Nanobody variants against a Micromonospora globin

A tryptophan on a helix of the target, a globin from Micromonospora, sat at the centre of the binding site, ringed by nanobody side chains. All structures and outcomes described here were computed, and none was measured in an assay.

Target sequence: MSPEQITARWLRLVVADAELSPYLVGVDLERLGTHLTASLAAALGDEPATDGRTPGTGRHDGWRGLGLSEAQHRRIVDYLTGVLWALDLPDDRIARLTQAVSR

Starting nanobody: QVQLVESGGGLVQAGGSLRLSCAASGFTVSLYLVAWFRRAPGKEREFVAAIDGIFGVTFYTDSVKGRFTISRDHAKNTVSLQMNSLRPEDTAVYYCATPGPGGVPDYWGQGTRVTVSA

Folding the sequences together gives this model.
Amino acid sequence: MSPEQITARWLRLVVADAELSPYLVGVDLERLGTHLTASLAAALGDEPATDGRTPGTGRHDGWRGLGLSEAQHRRIVDYLTGVLWALDLPDDRIARLTQAVSR
Amino acid sequence: QVQLVESGGGLVQAGGSLRLSCAASGFTVSLYLVAWFRRAPGKEREFVAAIDGIFGVTFYTDSVKGRFTISRDHAKNTVSLQMNSLRPEDTAVYYCATPGPGGVPDYWGQGTRVTVSA
Repeated sequence: MSPEQITARWLRLVVADAELSPYLVGVDLERLGTHLTASLAAALGDEPATDGRTPGTGRHDGWRGLGLSEAQHRRIVDYLTGVLWALDLPDDRIARLTQAVSR
Repeated sequence: QVQLVESGGGLVQAGGSLRLSCAASGFTVSLYLVAWFRRAPGKEREFVAAIDGIFGVTFYTDSVKGRFTISRDHAKNTVSLQMNSLRPEDTAVYYCATPGPGGVPDYWGQGTRVTVSA
């Protein structure tokens, strides 16, 4: 499963969550998805981060800045964890992926 | 303090069924990702199934889809794994787990042994 397919599956779960979806009103989900895909790809070693972005600077490009609480952030990351577990990825890779998108 | 206790393992013939249960304390199962993993003799631990979120979103490894069902009981604070159409390849110690920070399983039960005879 590609980083694009992982991101698509992940975003479908977040959008379907009635407590999280109100925070996505007015969000450009295609742009968010592109950013998340790039972060996952970089963490997998498929592509380096480019376009002047650095890890941890995606505050306005990622999940940060949408008004989510820390508990809501954890639930978003837990959805990704479930997707990655179903792909049978090793623990160290899952940790790298979840860290790449949590900042 | 998070604790997870598995039960329901045993010996069963191929084609049979078992229901595993995971009793959780120190957290509410309906709010967090909870998973079953298994470890067969001489093999690495592998993911089996997970359930997460208010809506109970489920995840399965491909080899158990259509045979295993994960569910939870909010009143008892338990997660269960119904295992149908069991095969000898399902023989393993089954563990209940929930992730810590960073998405890696940090909290584990002691495991329950499932043996499927031909």

Residues were numbered sequentially along each chain, without an antibody scheme. That tryptophan, target W85, was surrounded by binder L33 and A35 in CDR1, F37 and F47 in the framework, A50 in CDR2, and P99 and P105 in CDR3. Binder R45 formed a salt bridge with target D91. Each variant was made from and ranked against the parent sequence, meaning the best design up to that point.

The predicted affinity conferred by G53->A + G103->A roughly equalled that of the parent sequence. In CDR2, A53 gave up a faint contact with target Y79, while in CDR3, A103 settled against target T98. Binder G102 lost its backbone hydrogen bond to T98 and binder F55 left target A18, but binder D52 no longer sat near the like charge of target D78. Gains and losses may have cancelled, and neither mutation was kept.

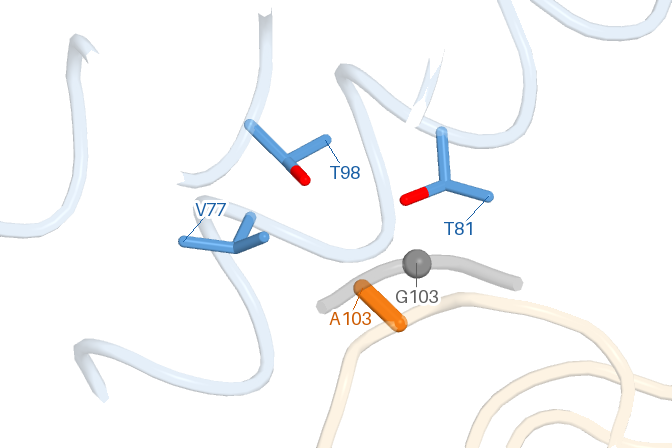
G103->A near target V77, T81 and T98, with the old side chain gray, the new one orange and target residues blue. Only one of the repeated predictions is pictured each time, with dashes for its possible hydrogen bonds; a bond that most other predictions lack is treated as absent in the text.

With V104->I in place, the target was predicted to be engaged about as well as by the parent sequence. Either side chain at this CDR3 position lay against target D91 and A95. Binder F59 added a contact with target Y79 without evident benefit, and valine stayed.

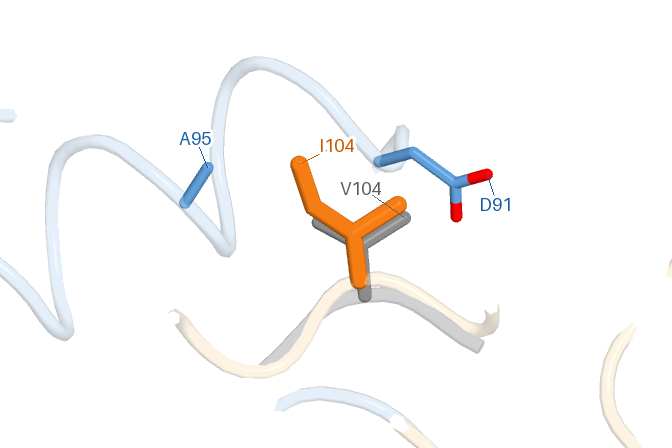
V104->I beside target D91 and A95.

Introducing F59->G into CDR2 sharply decreased predicted affinity. The phenylalanine had covered target L13, G82 and V83, and without it the binder could not be placed reliably. Glycine presumably left nothing to reach across to those helices.

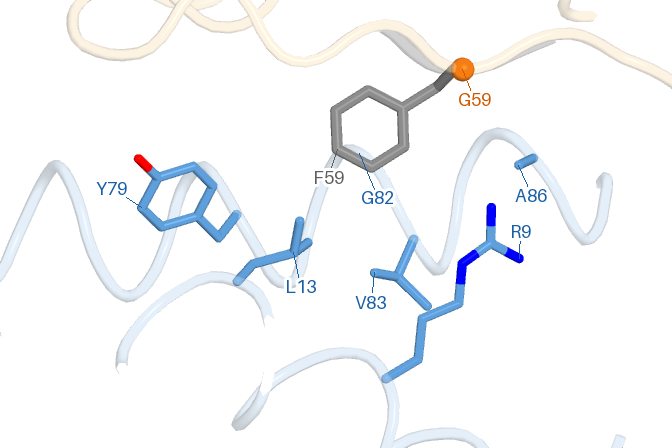
F59->G overlaid on the parent pose, with target L13, G82 and V83.

The computed affinity conferred by L33->Q trailed far behind that of the parent sequence. Leucine had rested on target D78, T81 and W85, and the variant had no dependable binding mode. A polar amide was probably a poor substitute for hydrocarbon beside the indole ring.

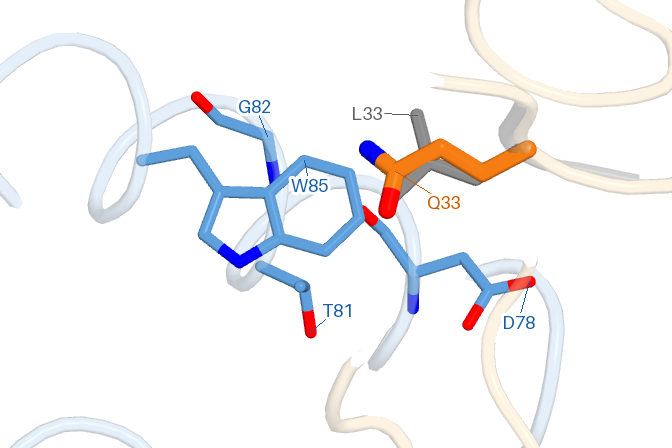
L33->Q overlaid on the parent pose, with target D78, T81 and W85.

With L33->Y in place, modelled engagement was worse than for the parent sequence, though the drop was smaller than with glutamine. The pose was again uncertain. Tyrosine may have kept some nonpolar character near target W85 while fitting the space less well than leucine.

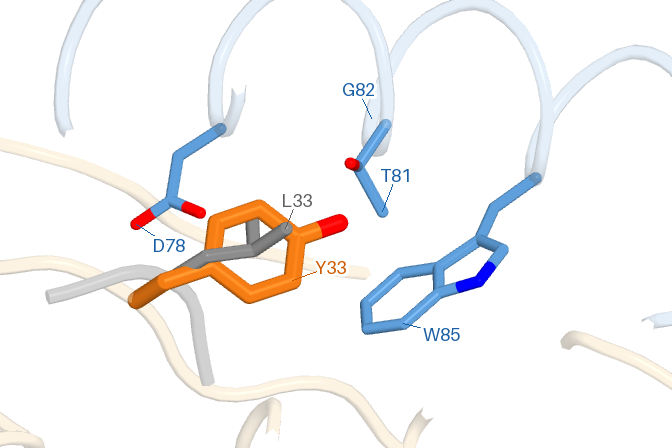
L33->Y overlaid on the parent pose, near target T81, G82 and W85.

Introducing F59->A + V104->T greatly decreased expected affinity, and no trustworthy complex emerged. The pair removed the ring from target L13, G82 and V83 and added a hydroxyl where valine had met target D91 and A95. The earlier glycine result cast suspicion on position 59, but the effects were not separated.

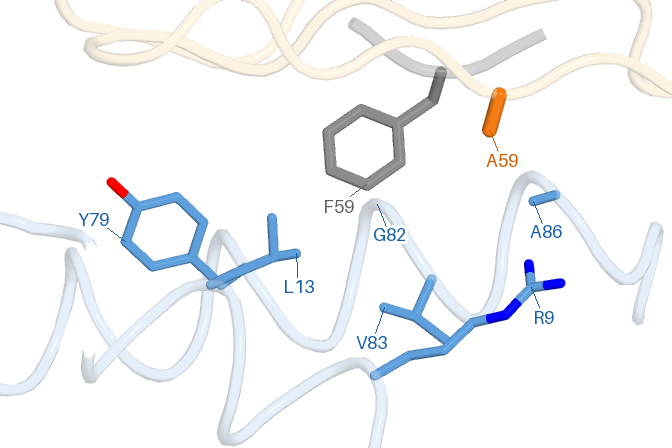
F59->A with target L13, Y79, G82 and V83.

The predicted affinity conferred by A35->Y + G102->F fell far below that of the parent sequence. Binder A35 had touched target W85, and the backbone of binder G102 had hydrogen-bonded to target T98. Either new ring could have crowded the interface, but no clear binding geometry was available to check.

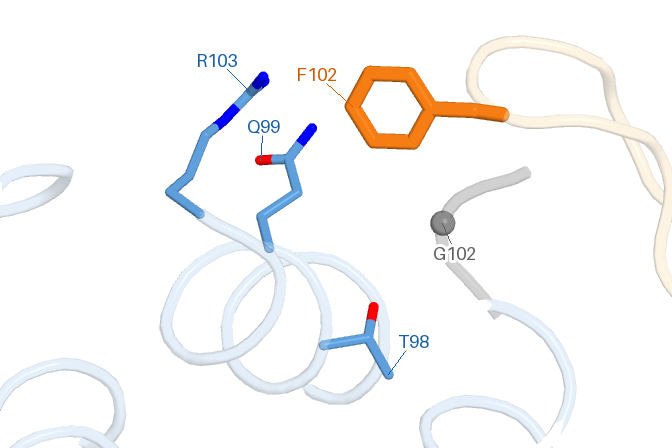
G102->F overlaid on the parent pose, with target T98, Q99 and R103.

With I54->G in place, the target was predicted to be engaged far better, and this variant became the parent sequence. The CDR2 isoleucine had only grazed target E19 and R75. Glycine still brushed R75, and nearby binder D52 now lay against target Y79. That modest change hardly explained so large a gain; glycine may have let the loop adopt a more comfortable backbone shape.

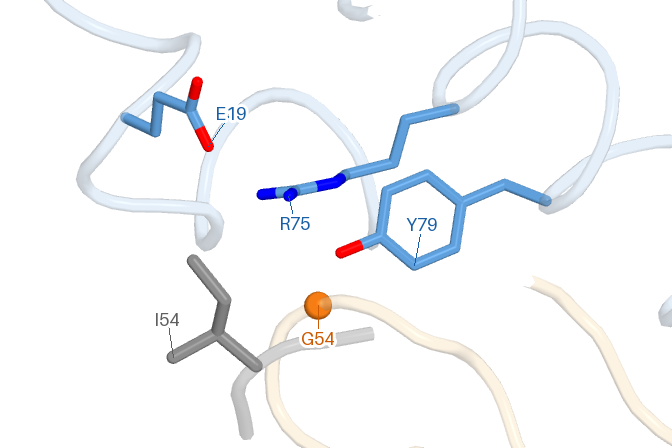
I54->G near target E19, R75 and Y79.

Introducing G100->W into CDR3 left computed affinity essentially unchanged. Glycine had skimmed target R74, and tryptophan found no lasting partner. The position apparently had room for bulk but no use for it, and the mutation was dropped.

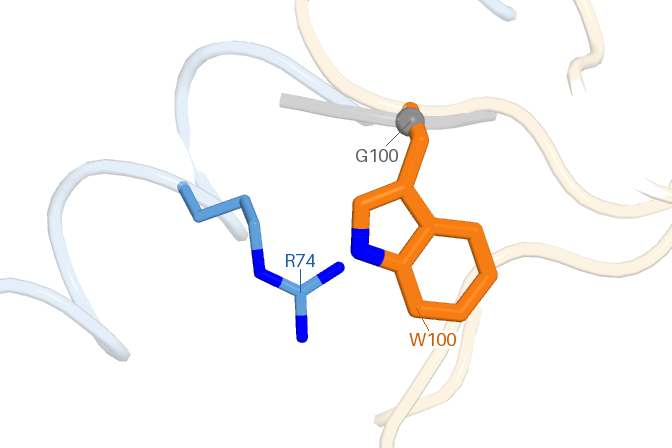
G100->W near target R74.

The modelled affinity conferred by G54->D + G100->Y trailed that of the parent sequence. D54 made only glancing contact with target R75 despite its opposite charge, Y100 held no steady contact, and binder D52 lost its packing on target Y79. Since position 100 had tolerated tryptophan, losing G54 seemed the likelier cause.

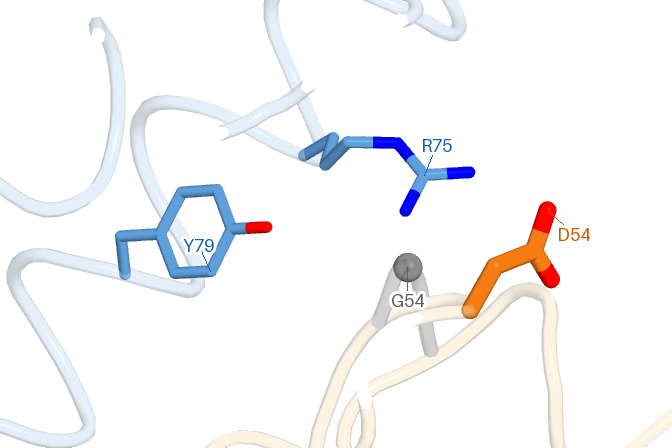
G54->D near target R75 and Y79.

With A35->W in place, predicted engagement was far worse than for the parent sequence, and the binder's placement became unreliable. Alanine's methyl group had already reached target W85, which suggested there was no space for a second indole.

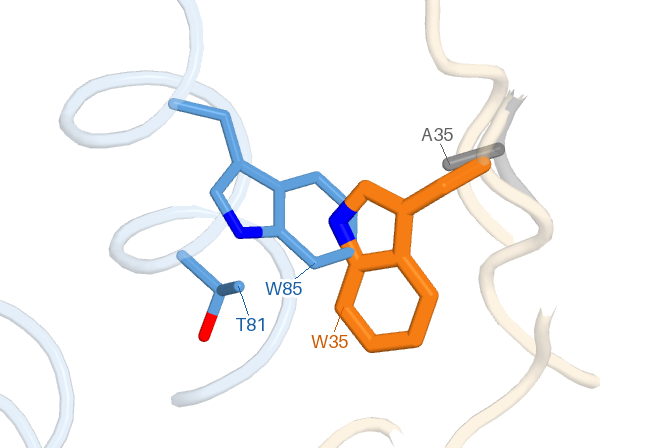
A35->W overlaid on the parent pose, with target T81 and W85.

Introducing A35->N + G54->Y steeply decreased predicted affinity and left the complex ill defined. Asparagine brought a larger, polar group to the position facing target W85, while tyrosine replaced the flexible glycine near target R75. Either could have been responsible.

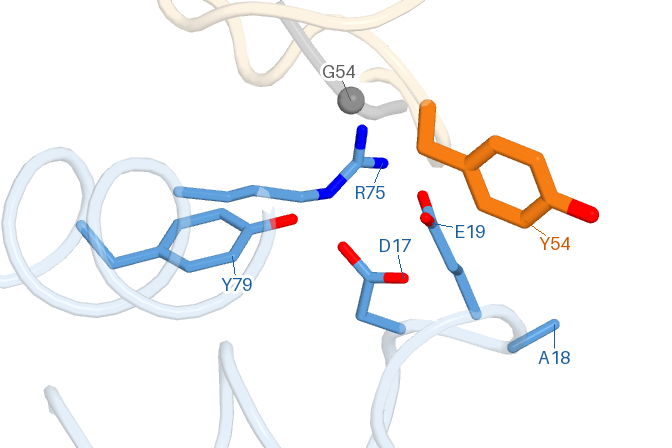
G54->Y among target D17, A18, E19, R75 and Y79.

The expected affinity conferred by L33->I + P105->E lagged far behind that of the parent sequence, with no credible pose. Both original residues had pressed on target W85, and L33 by now also made a backbone hydrogen bond to target D78. Branching closer to the backbone at 33, a charge at 105, or both may have spoiled the nonpolar enclosure.

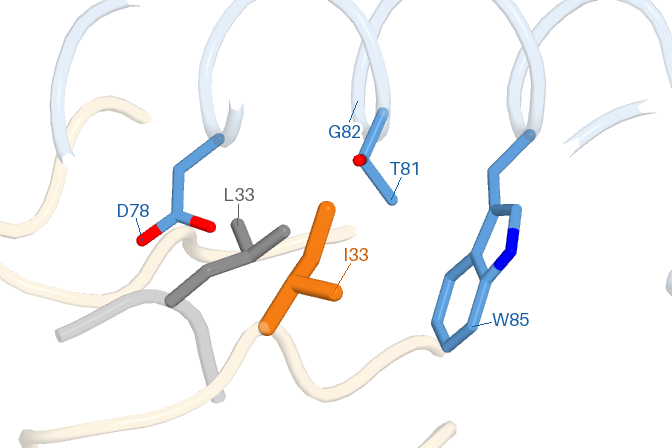
L33->I with target D78, T81, G82 and W85.

With F59->N + P101->D in place, modelled engagement was far poorer than for the parent sequence, and the docking geometry was unresolved. P101 in CDR3 had held no steady target contact, whereas F59 had covered target L13, G82 and V83. Asparagine may have been too short, though losing proline's rigidity could also have mattered.

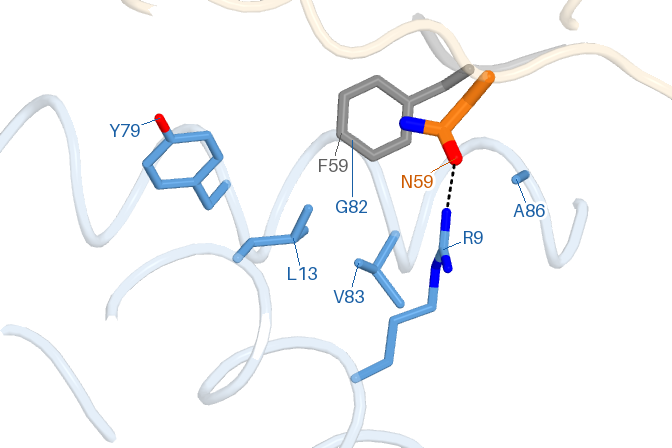
F59->N with target L13, G82, V83 and A86.

Introducing F55->Q into CDR2 increased predicted affinity, and the mutation joined the parent sequence. Phenylalanine had leaned on D17 and A18 in a target loop. Glutamine kept the packing on D17, and later models also showed it hydrogen-bonded to the A18 backbone. An amide plausibly suited this polar edge better than a hydrophobic ring.

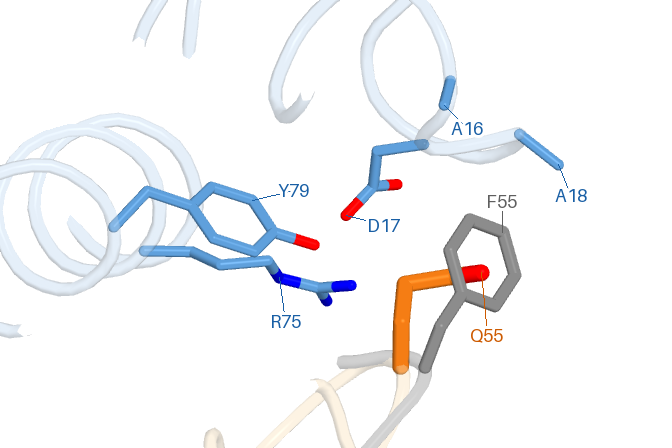
F55->Q beside target A16, D17 and A18.

The computed affinity conferred by P105->Y was far below that of the parent sequence. The compact proline had sat against target W85, and the variant gave no reliable arrangement. Tyrosine probably overfilled the space or released a bend that shaped CDR3.

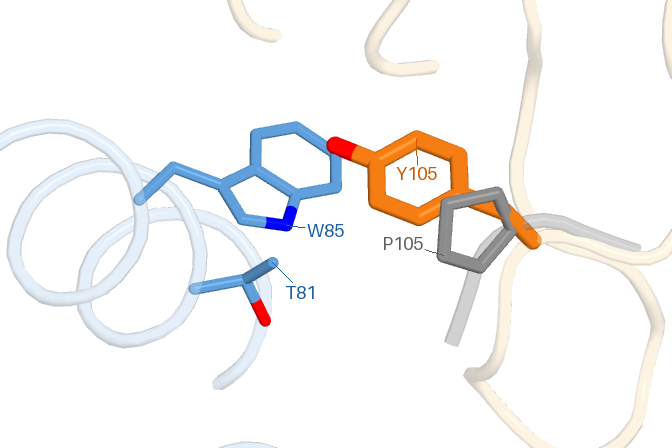
P105->Y overlaid on the parent pose, with target T81 and W85.

With D52->E + F59->Q in place, the target was predicted to be engaged better than by the parent sequence, and both CDR2 mutations were carried forward. E52 kept the contact with target Y79, although its charge lay near target D78. Q59 traded the ring's packing for a hydrogen bond to the backbone of target G82, perhaps reaching where shorter side chains could not. Binder F47 and G103 gained backbone hydrogen bonds to target D88 and W85 respectively, and binder P99 met target T81, while binder A50 left W85. Neither mutation was tested alone, so the credit belonged to the pair.

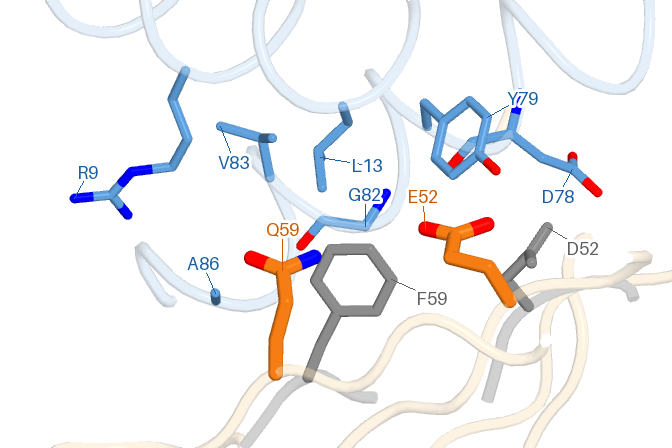
D52->E + F59->Q with target L13, D78, Y79 and G82.

Introducing A97->I at the base of CDR3 greatly decreased modelled affinity. Isoleucine pressed on target W85, which alanine had scarcely reached, but the binder shifted. The hydrogen bonds from binder F47 to target D88 and from binder Q59 to target G82 disappeared, as did the contact of binder P99 with target T81. The added bulk seemed to have levered the interface out of register.

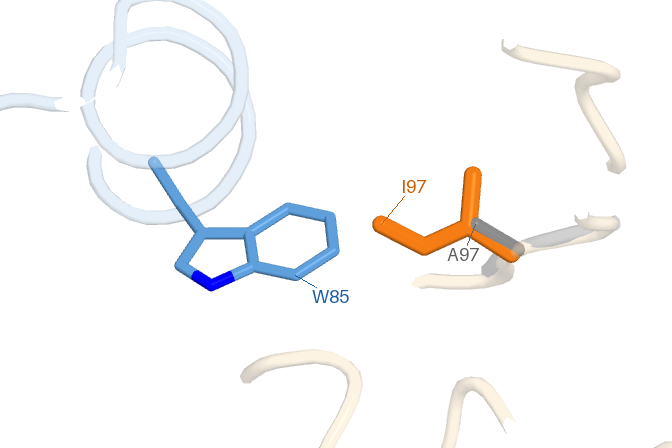
A97->I at target W85, with the parent binder overlaid on the new pose.

The predicted affinity conferred by Q55->Y + V57->S fell far short of that of the parent sequence. Y55 gave up glutamine's hold on target D17 and A18 and only brushed target A16 and Y79. Also in CDR2, S57 grazed target L13, where valine had lightly touched both L13 and Y79. Binder L33 lost its hydrogen bond to target D78 and binder P99 left target T81. Relief of the like-charge contact between binder E52 and D78 evidently did not compensate, and the two mutations' shares remained unknown.

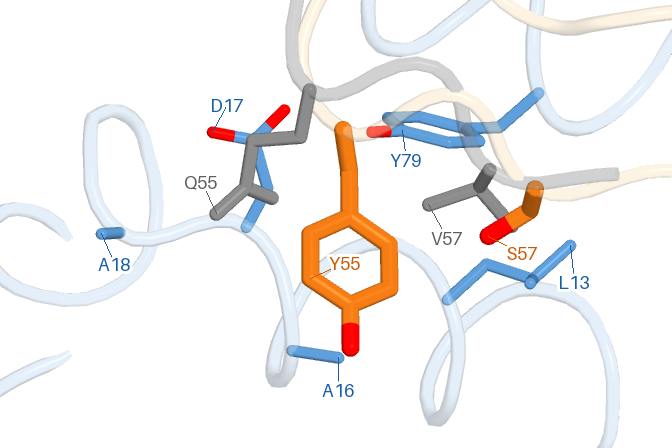
Q55->Y + V57->S with target L13, A16, D17, A18 and Y79.

The best design overall carried D52->E + I54->G + F55->Q + F59->Q, all in CDR2. It was predicted to bind far better than the start, and its interface was modelled with confidence.

Final nanobody: QVQLVESGGGLVQAGGSLRLSCAASGFTVSLYLVAWFRRAPGKEREFVAAIEGGQGVTQYTDSVKGRFTISRDHAKNTVSLQMNSLRPEDTAVYYCATPGPGGVPDYWGQGTRVTVSA

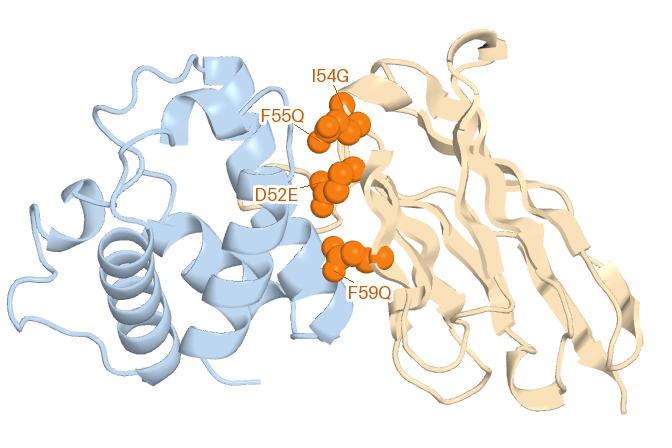
The final complex, with the target pale blue, the binder pale orange and side chains that differ from the start as orange spheres.

The predictions favored a snug, nonpolar enclosure for target W85, built from binder L33, A35, F37, F47, P99 and P105, with a small alanine at 97. Around it lay the salt bridge from binder R45 to target D91, backbone hydrogen bonds involving binder L33, F47, G102 and G103, and valine or isoleucine at 104 against target D91 and A95. In CDR2 they favored glycine at 54, glutamine at 55 for the target loop, and glutamine at 59, together with glutamate at 52, for the helix bearing target Y79 and G82. Extra bulk at binder position 100 earned nothing. The changes to avoid in the binder were large side chains at 35, 97 or 105, replacement of the leucine at 33 or the glycine at 54, and a side chain at 59 too short to reach the target.